The target is an acyl carrier protein from Myxococcota, a member of a family that shuttles growing acyl chains between enzymes. Its binding site is a largely helical, hydrophobic patch bordered by charged and polar residues.

Target sequence: MNREQIYNDVRTMMTETFELEPERVTLEARLYEDLELDSIDALDMVVKLQELIHRRVEERELRALRTVSDVVEMVAGTFARPAE

Starting minibinder, 77 residues: GSVNNEELEEAIAEIRPIFRRVKELEDLDDEGWRAAVSALQELVIEEARRHEDPVFVSLLYDFLDSLDRFAARAAAQ

Predicted complex (target, then binder):
């Protein structure tokens, strides 16, 4: 699964979960400042991310999520293990 | 390894409608809003005590902290 596909999956999850217009979910969009997600949305995002990546999100990963790009990179790291 | 999110989803399902009520009341009924915020704070504390998932518990405490800021802002007005 490549990053473009991952981005599309993340964008779909966010638009469906948070009722966002897809054009607002850009890689640069800040989750709280630009997309206006609130604290309950953060809880829901963790649940949806864990369903997507099939593992628990670690606290340091959660604290590192500021933009949509950060979410994409976290997901990419889970699935696209470099040729290891 | 799949993750069982049923406990987390149940907690969110209990919290979400009360939080929606908080948002509905914010500009309409100050006393109702304060009561809804207080009820939500109590629910979130109870949920944080029930869960063992440290990430989810941390998020519940973050949510509780944001509710405290809401309540403090309204009291200052």
């Amino acid at each position: 699964m490549n990053r473009e596909q991952i981005y599309n999956d993340v964008r779909t999850m966010m638009t469906e979960t948070f009722e966002l217009e897809p054009e607002r979910v850009t890689l640069e969009a800040r989750l709280y400042e630009d997309l206006e997600l609130d604290s309950i949305d953060a809880l829901d995002m963790v649940v949806k991310l864990q369903e997507l990546i099939h593992r628990r999100v670690e606290e340091r990963e959660l604290r590192a999520l500021r933009t949509v790009s950060d979410v994409v990179e976290m997901v990419a790291g889970t699935f696209a293990r470099p040729a290891e | 390894g799949s993750v069982n999110n049923e406990e987390l989803e149940e907690a969110i399902a209990e919290i979400r409608p009360i939080f929606r009520r908080v948002k509905e009341l914010e500009d309409l009924d100050d006393e109702g809003w304060r009561a809804a915020v207080s009820a939500l704070q109590e629910l979130v504390i109870e949920e944080a005590r029930r869960h063992e998932d440290p990430v989810f518990v941390s998020l519940l405490y973050d949510f509780l902290d944001s509710l405290d800021r809401f309540a403090a802002r309204a009291a200052a007005q």

Target I40, A42, L43, V46, V47 and L62 form the patch, which the binder covers with helices 1 and 3. Below, target residues are always marked as such, and all others are the binder's. Each round is compared with the baseline, the best design so far. All structures and outcomes here are computed predictions, and none has been checked by experiment.

## Round 1

Does E9A+D53E+L60F strengthen or weaken the complex with the target? It is predicted to weaken it.

In the baseline, E9 touches target V47, loop residue D53 forms a salt bridge with target R56, and L60 rests on target L43. The variant cannot be placed reliably. Alanine removes a negative charge near target E51, but lost packing, a longer acid at 53 or a bulky ring at 60 may outweigh that relief.

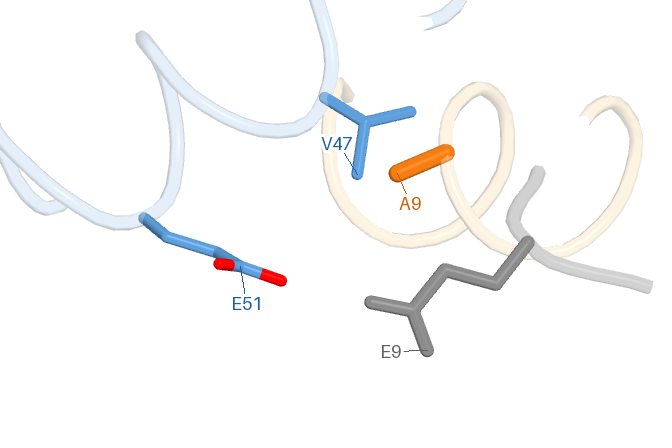
E9A, overlaid on the baseline pose near target V47 and E51, with the old side chain gray, the new one orange and target residues blue. Dashes in these pictures mark polar contacts in a single prediction; the text follows the consensus of the predictions, so the two can differ.

## Round 2

After V3P+D53S, does binding to the target go down? Yes, predicted binding drops.

V3, early in helix 1, lies against target Q50, R55 and R56, and D53 pairs with that same R56. No dependable pose emerges. Serine cannot keep the salt bridge, and proline may alter the start of the helix.

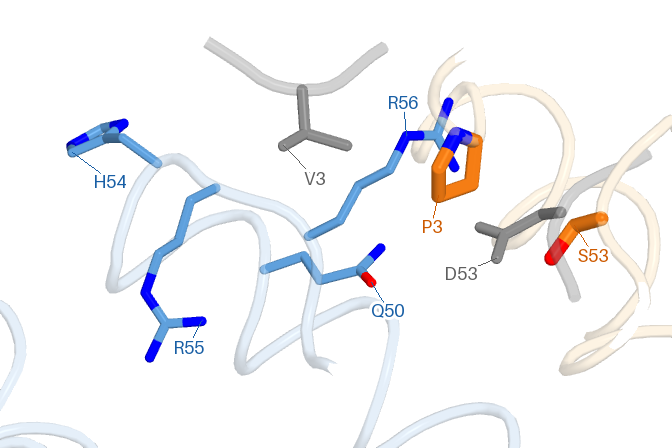
V3P+D53S, overlaid on the baseline pose beside target Q50, H54, R55 and R56.

## Round 3

Does E9Q+S58D make the binder–target association less stable? Yes, the modelled association is less stable.

Glutamine should ease repulsion from target E51. However, S58 on helix 3 hydrogen-bonds to target E59, so aspartate there would bring two acids together. This is a plausible cause, though the variant's placement is uncertain.

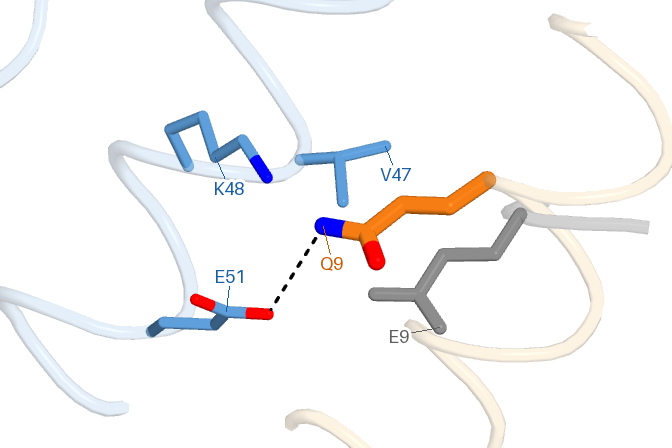
E9Q beside target V47, K48 and E51.

## Round 4

If the V3E+N5E+S66D variant were made, would it lose grip on the target? No, its expected grip stays about the same.

E3 gives up valine's packing. E5 loses asparagine's hydrogen bond to the backbone of target V47, but still touches that residue, bonds to target Q50 and now lies against target Q50 and E51. D66, like serine, bonds to target S39. Gains and losses may cancel, and the starting design remains the baseline.

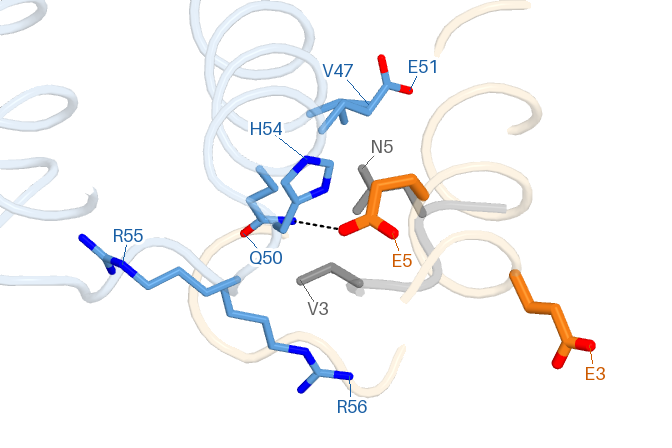
N5E and V3E with target V47, Q50, E51, H54, R55 and R56.

## Round 5

Does K23M+F56L strengthen or weaken the complex? The prediction is a weaker complex.

K23 on helix 1 forms a salt bridge with target D38, while F56 on helix 3 covers target L43. Methionine has no charge and leucine offers less surface than phenylalanine. Either could matter, and there is no trustworthy pose to inspect.

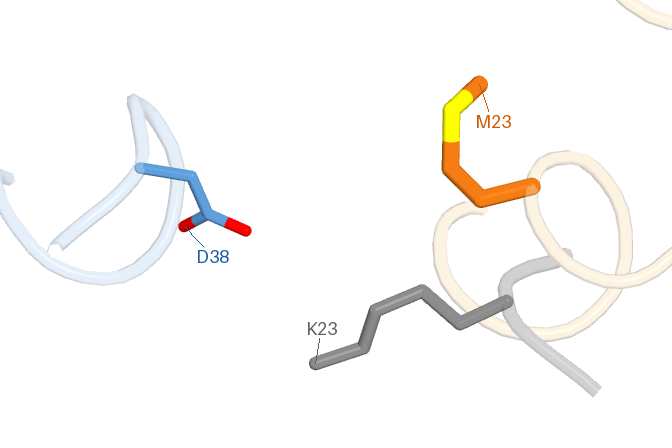
K23M next to target D38.

## Round 6

Does binding fall after N5V+L8F+E9N? Yes, it is computed to fall.

All three original residues meet target V47 from helix 1, and N5 also hydrogen-bonds to its backbone and to target Q50. The variant's position is unresolved. A valine side chain cannot make those bonds, and phenylalanine may crowd the space that leucine fills.

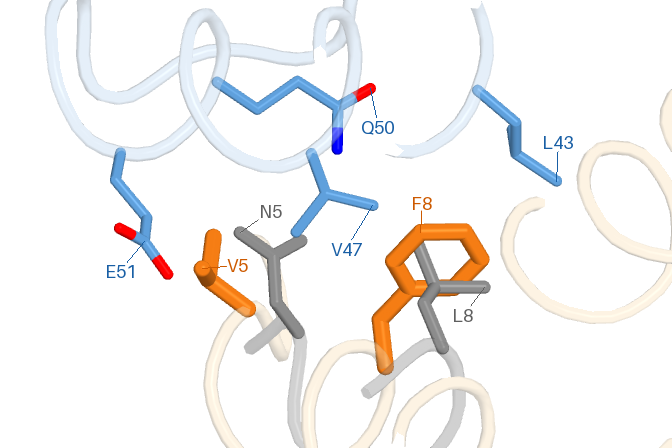
L8F and N5V among target L43, V47, Q50 and E51.

## Round 7

Does I15L+E52D make the association less stable? No, it is predicted to become more stable, and both swaps enter the baseline.

L15 touches target I40 as isoleucine did, and loop position 52 has no steady partner before or after. Elsewhere, R16 gains a salt bridge with target D41, and V55 reaches target L62. Leucine suits helices better than isoleucine and may help the binder settle, but neither swap is tested alone.

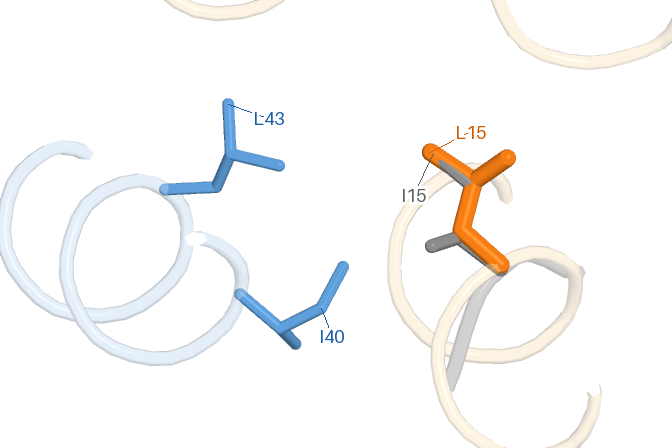
I15L beside target I40 and L43.

## Round 8

Would an L15F+D52E variant lose grip on the target? Yes, its grip is expected to loosen.

F15 still meets target I40, and position 52 remains unengaged. On helix 3, however, V55 loses contact with target E58, E59 and L62. The larger ring may shift how the binder sits, although restoring glutamate at 52 could also contribute.

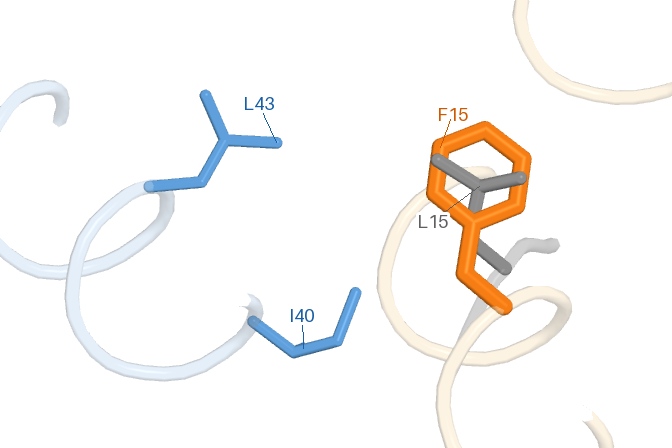
L15F beside target I40 and L43.

## Round 9

Does I12V+L60E strengthen or weaken the complex? It weakens the modelled complex greatly.

I12 lies across target L43, D44 and V47, and L60 meets the same leucine from helix 3. No reliable pose is found. Valine shortens one central side chain while glutamate puts a charge against a hydrophobic surface, where shedding water is probably costly.

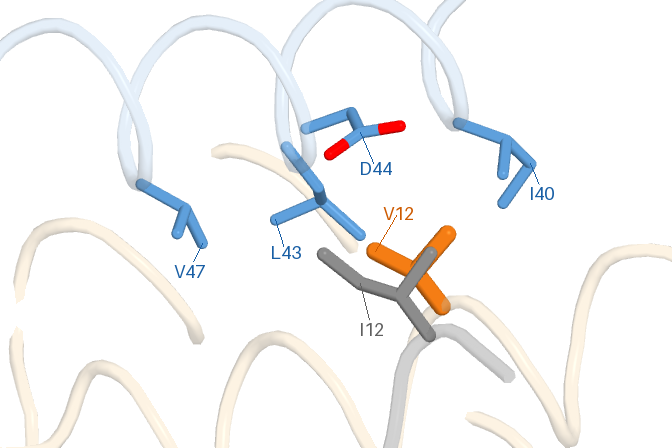
I12V with target I40, L43, D44 and V47.

## Round 10

After V3I+P54V, does binding go down? Yes, predicted binding falls sharply.

V3 touches target R55 in this baseline, while P54 has no steady contact. These sparse contacts do not explain the loss, and the variant cannot be placed with confidence. Proline may help define the start of helix 3.

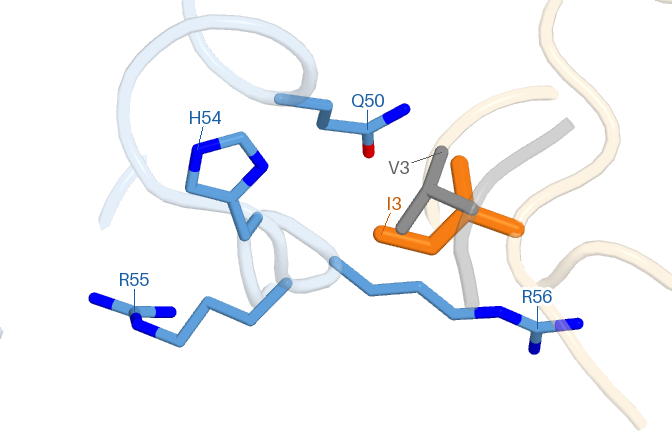
V3I near target Q50, H54, R55 and R56.

## Round 11

Does N5F+D53M make the association less stable? Yes, it is computed to be far less stable.

N5 hydrogen-bonds to target Q50 and the backbone of target V47, while D53 now rests against target R56. The new contacts are uncertain, but two hydrophobic replacements seem poorly suited to this polar edge.

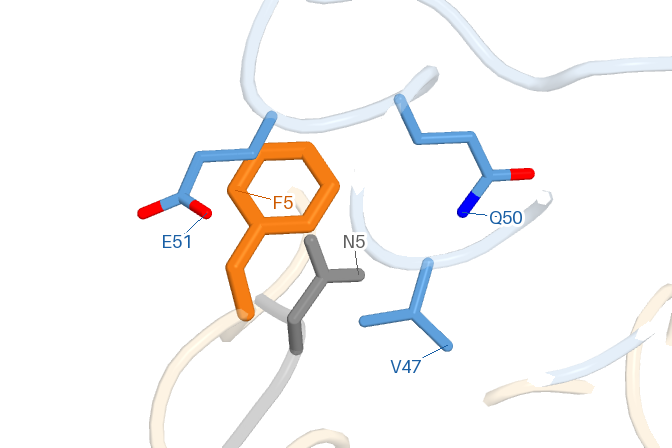
N5F beside target V47, Q50 and E51.

## Round 12

If E9W+K23D+D52Q were made, would the binder lose grip? Yes, its predicted grip loosens greatly.

Aspartate at 23 would turn the attraction to target D38 into repulsion, and tryptophan needs much more room than E9 beside target V47. D52 has no steady contact to lose. With no settled pose, charge reversal and crowding remain only likely explanations.

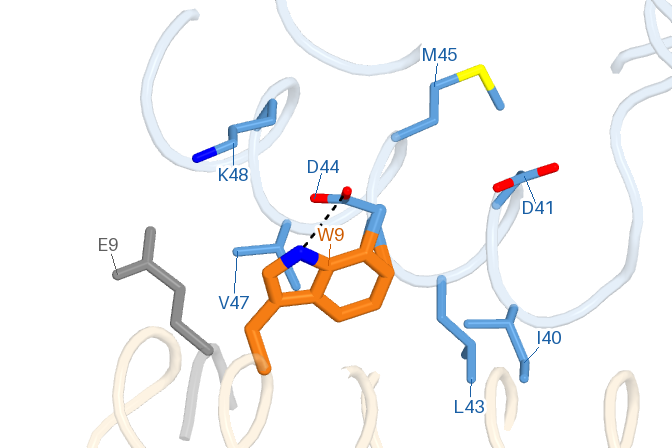
E9W with nearby target residues, including L43, D44, V47 and K48.

## Round 13

Does E9A+S58A+L59A strengthen or weaken the complex? It is predicted to weaken it severely.

L59 sits among target A42, L43, V46 and L62, S58 hydrogen-bonds to target E59 and R63, and E9 touches target V47. The variant has no clear placement. Alanine's methyl group cannot make those hydrogen bonds and probably leaves the hydrophobic patch underfilled.

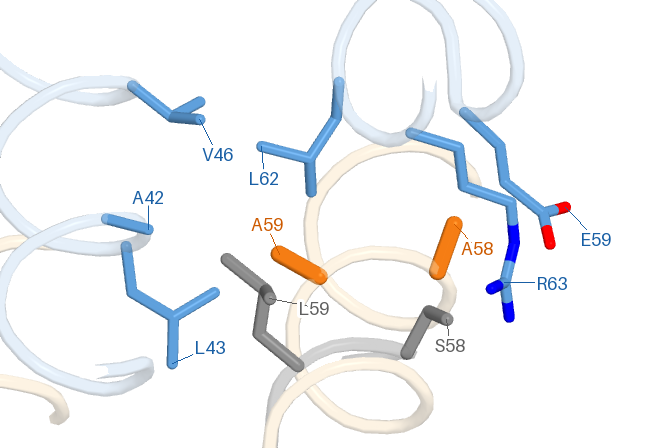
L59A and S58A with target A42, L43, V46, E59, L62 and R63.

## Round 14

Does binding decline after V3H+D53T? Yes, computed binding declines steeply.

V3 and D53 lie against target R55 and R56, respectively. Threonine removes a negative charge near these arginines, and histidine may fit poorly in valine's place. Both ideas are tentative because no convincing bound arrangement appears.

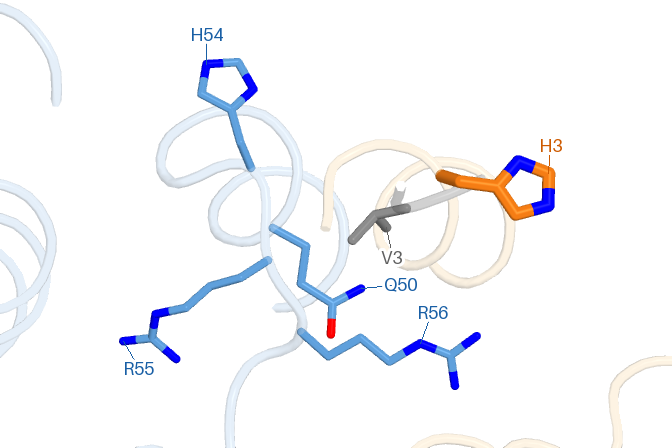
V3H, overlaid on the baseline pose near target Q50, H54, R55 and R56.

## Round 15

Does G1S+F63I make the association less stable? No, modelled stability rises, and both swaps are carried forward.

On helix 3, F63 touches target S39 and I40, whereas I63 touches target S39 and L43. The smaller, branched side chain may fit better against the middle of the patch. Position 1 makes no steady contact in either form, though a contribution from serine cannot be excluded.

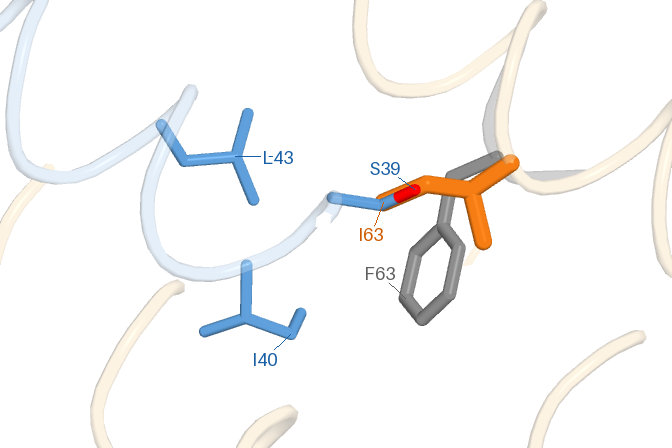
F63I beside target S39, I40 and L43.

## Round 16

Would N5R+R16Y+I63G cost the binder its grip? Its grip is expected to be much looser.

R16 lies on target I40 and forms salt bridges with target D41 and D44, which tyrosine cannot replace. Glycine removes the side chain facing target S39 and L43, and arginine may be too long for N5's hydrogen bonds. Any of these could hurt, and the pose is unresolved.

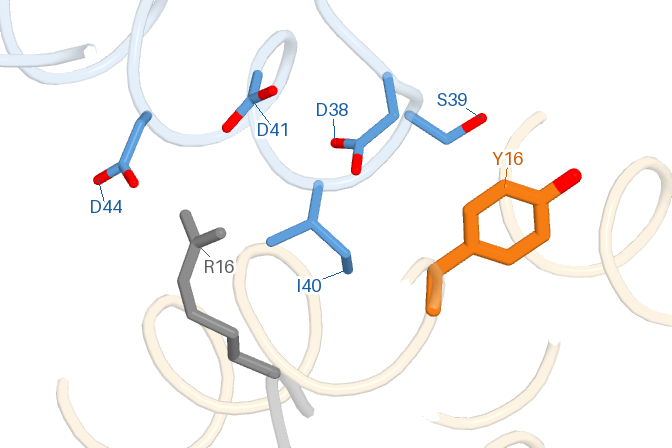
R16Y, overlaid on the baseline pose with target D38, S39, I40, D41 and D44.

## Round 17

Does F19R+I63V strengthen or weaken the complex? The predicted complex is far weaker.

F19 covers target D38, S39 and I40, and I63 meets target S39 and L43. Arginine might seem suited to the nearby acids, yet no reliable pose results. Losing the flat ring while shortening residue 63 probably sacrifices too much packing.

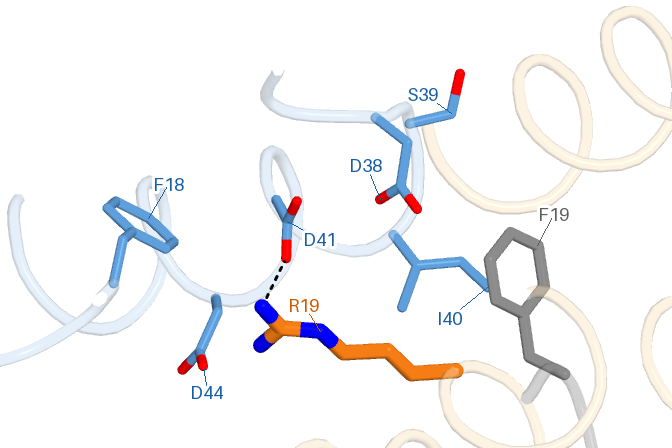
F19R among target F18, D38, S39, I40, D41 and D44.

## Round 18

After N4E+A48I+D53N, does binding go down? No, predicted binding rises greatly, and all three swaps join the baseline.

N4 has no steady partner, but E4 forms a salt bridge with target R56. N53 keeps the hydrogen bond that D53 by now makes to target Q50 and also leans on target R56. Position 48, on helix 2, stays off the interface.

Elsewhere, E9 pairs with target K48, P54 meets target R56 and V55 reaches target V57. V3 leaves target R55 and R56, and R16 loses its bridge to target D41. Better engagement of target R56 may drive the gain, but the swaps' shares cannot be separated.

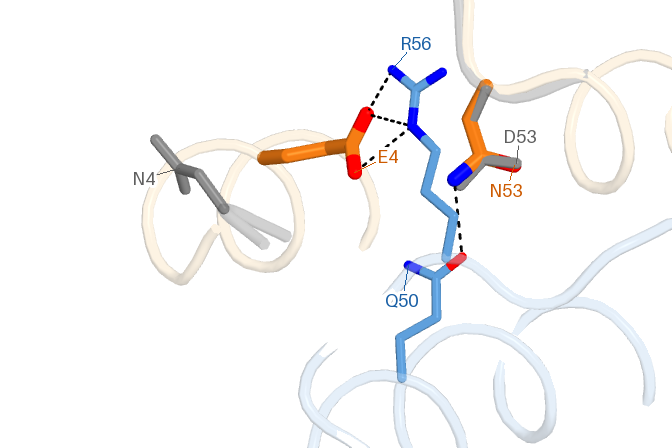
D53N and N4E with target Q50 and R56.

## Round 19

Does I12V+E14L make the association less stable? Yes, it is predicted to be much less stable, so the baseline stands.

V12 retains isoleucine's contacts with target L43 and D44, and position 14 has no steady contact either way. R16 regains its bridge to target D41, while P54 leaves target R56. These shifts hardly explain so large a loss. I12V also appears in round 9, suggesting that valine fills this spot poorly, but it is never tested alone.

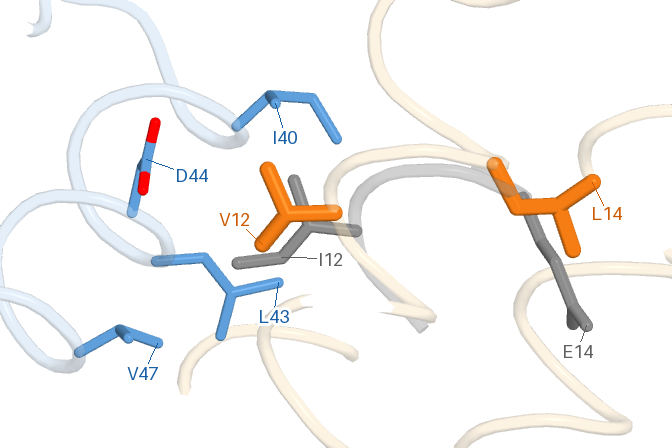
I12V+E14L with target I40, L43, D44 and V47.

## The final design and what the target wants

The best design is the one from round 18. It carries G1S+N4E+I15L+A48I+E52D+D53N+F63I, has a confidently modelled interface and is predicted to bind far better than the start.

Final sequence: SSVENEELEEAIAELRPIFRRVKELEDLDDEGWRAAVSALQELVIEEIRRHDNPVFVSLLYDILDSLDRFAARAAAQ

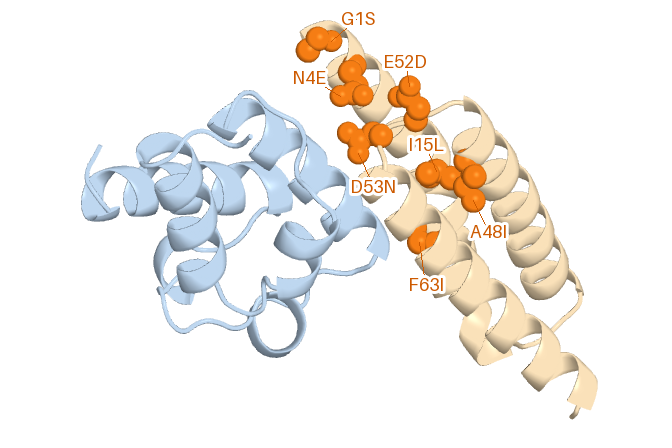
The final complex, with the target pale blue, the binder pale orange and side chains that differ from the start as orange spheres.

The predictions favor a closely fitted hydrophobic center. I12, F56, L59, L60 and I63 surround target L43, while L8 covers target V47, F19 covers target I40 and V55 reaches target V46 and L62. Designs with leucine at 15 and isoleucine at 63 fare best, although those swaps come with others.

Around the rim, the predictions favor complementary charges and hydrogen bonds. Basic R16 and K23 pair with target D44 and D38, respectively. Among the binder's acids, E4 and, in the final model, D52 pair with target R56, E9 with target K48 and D62 with target R63. Small polar side chains complete the edge: N5 and N53 bond to target Q50, and S58 to target E59 and R63.

Designs are predicted to fare worse when they shrink or charge the central hydrophobic residues, add large rings at 5, 8, 9 or 15, remove the positive charges at 16 and 23, or put an acid opposite target D38 or E59. Because every round combines swaps, these are patterns across designs, and the effect of each single swap remains an inference.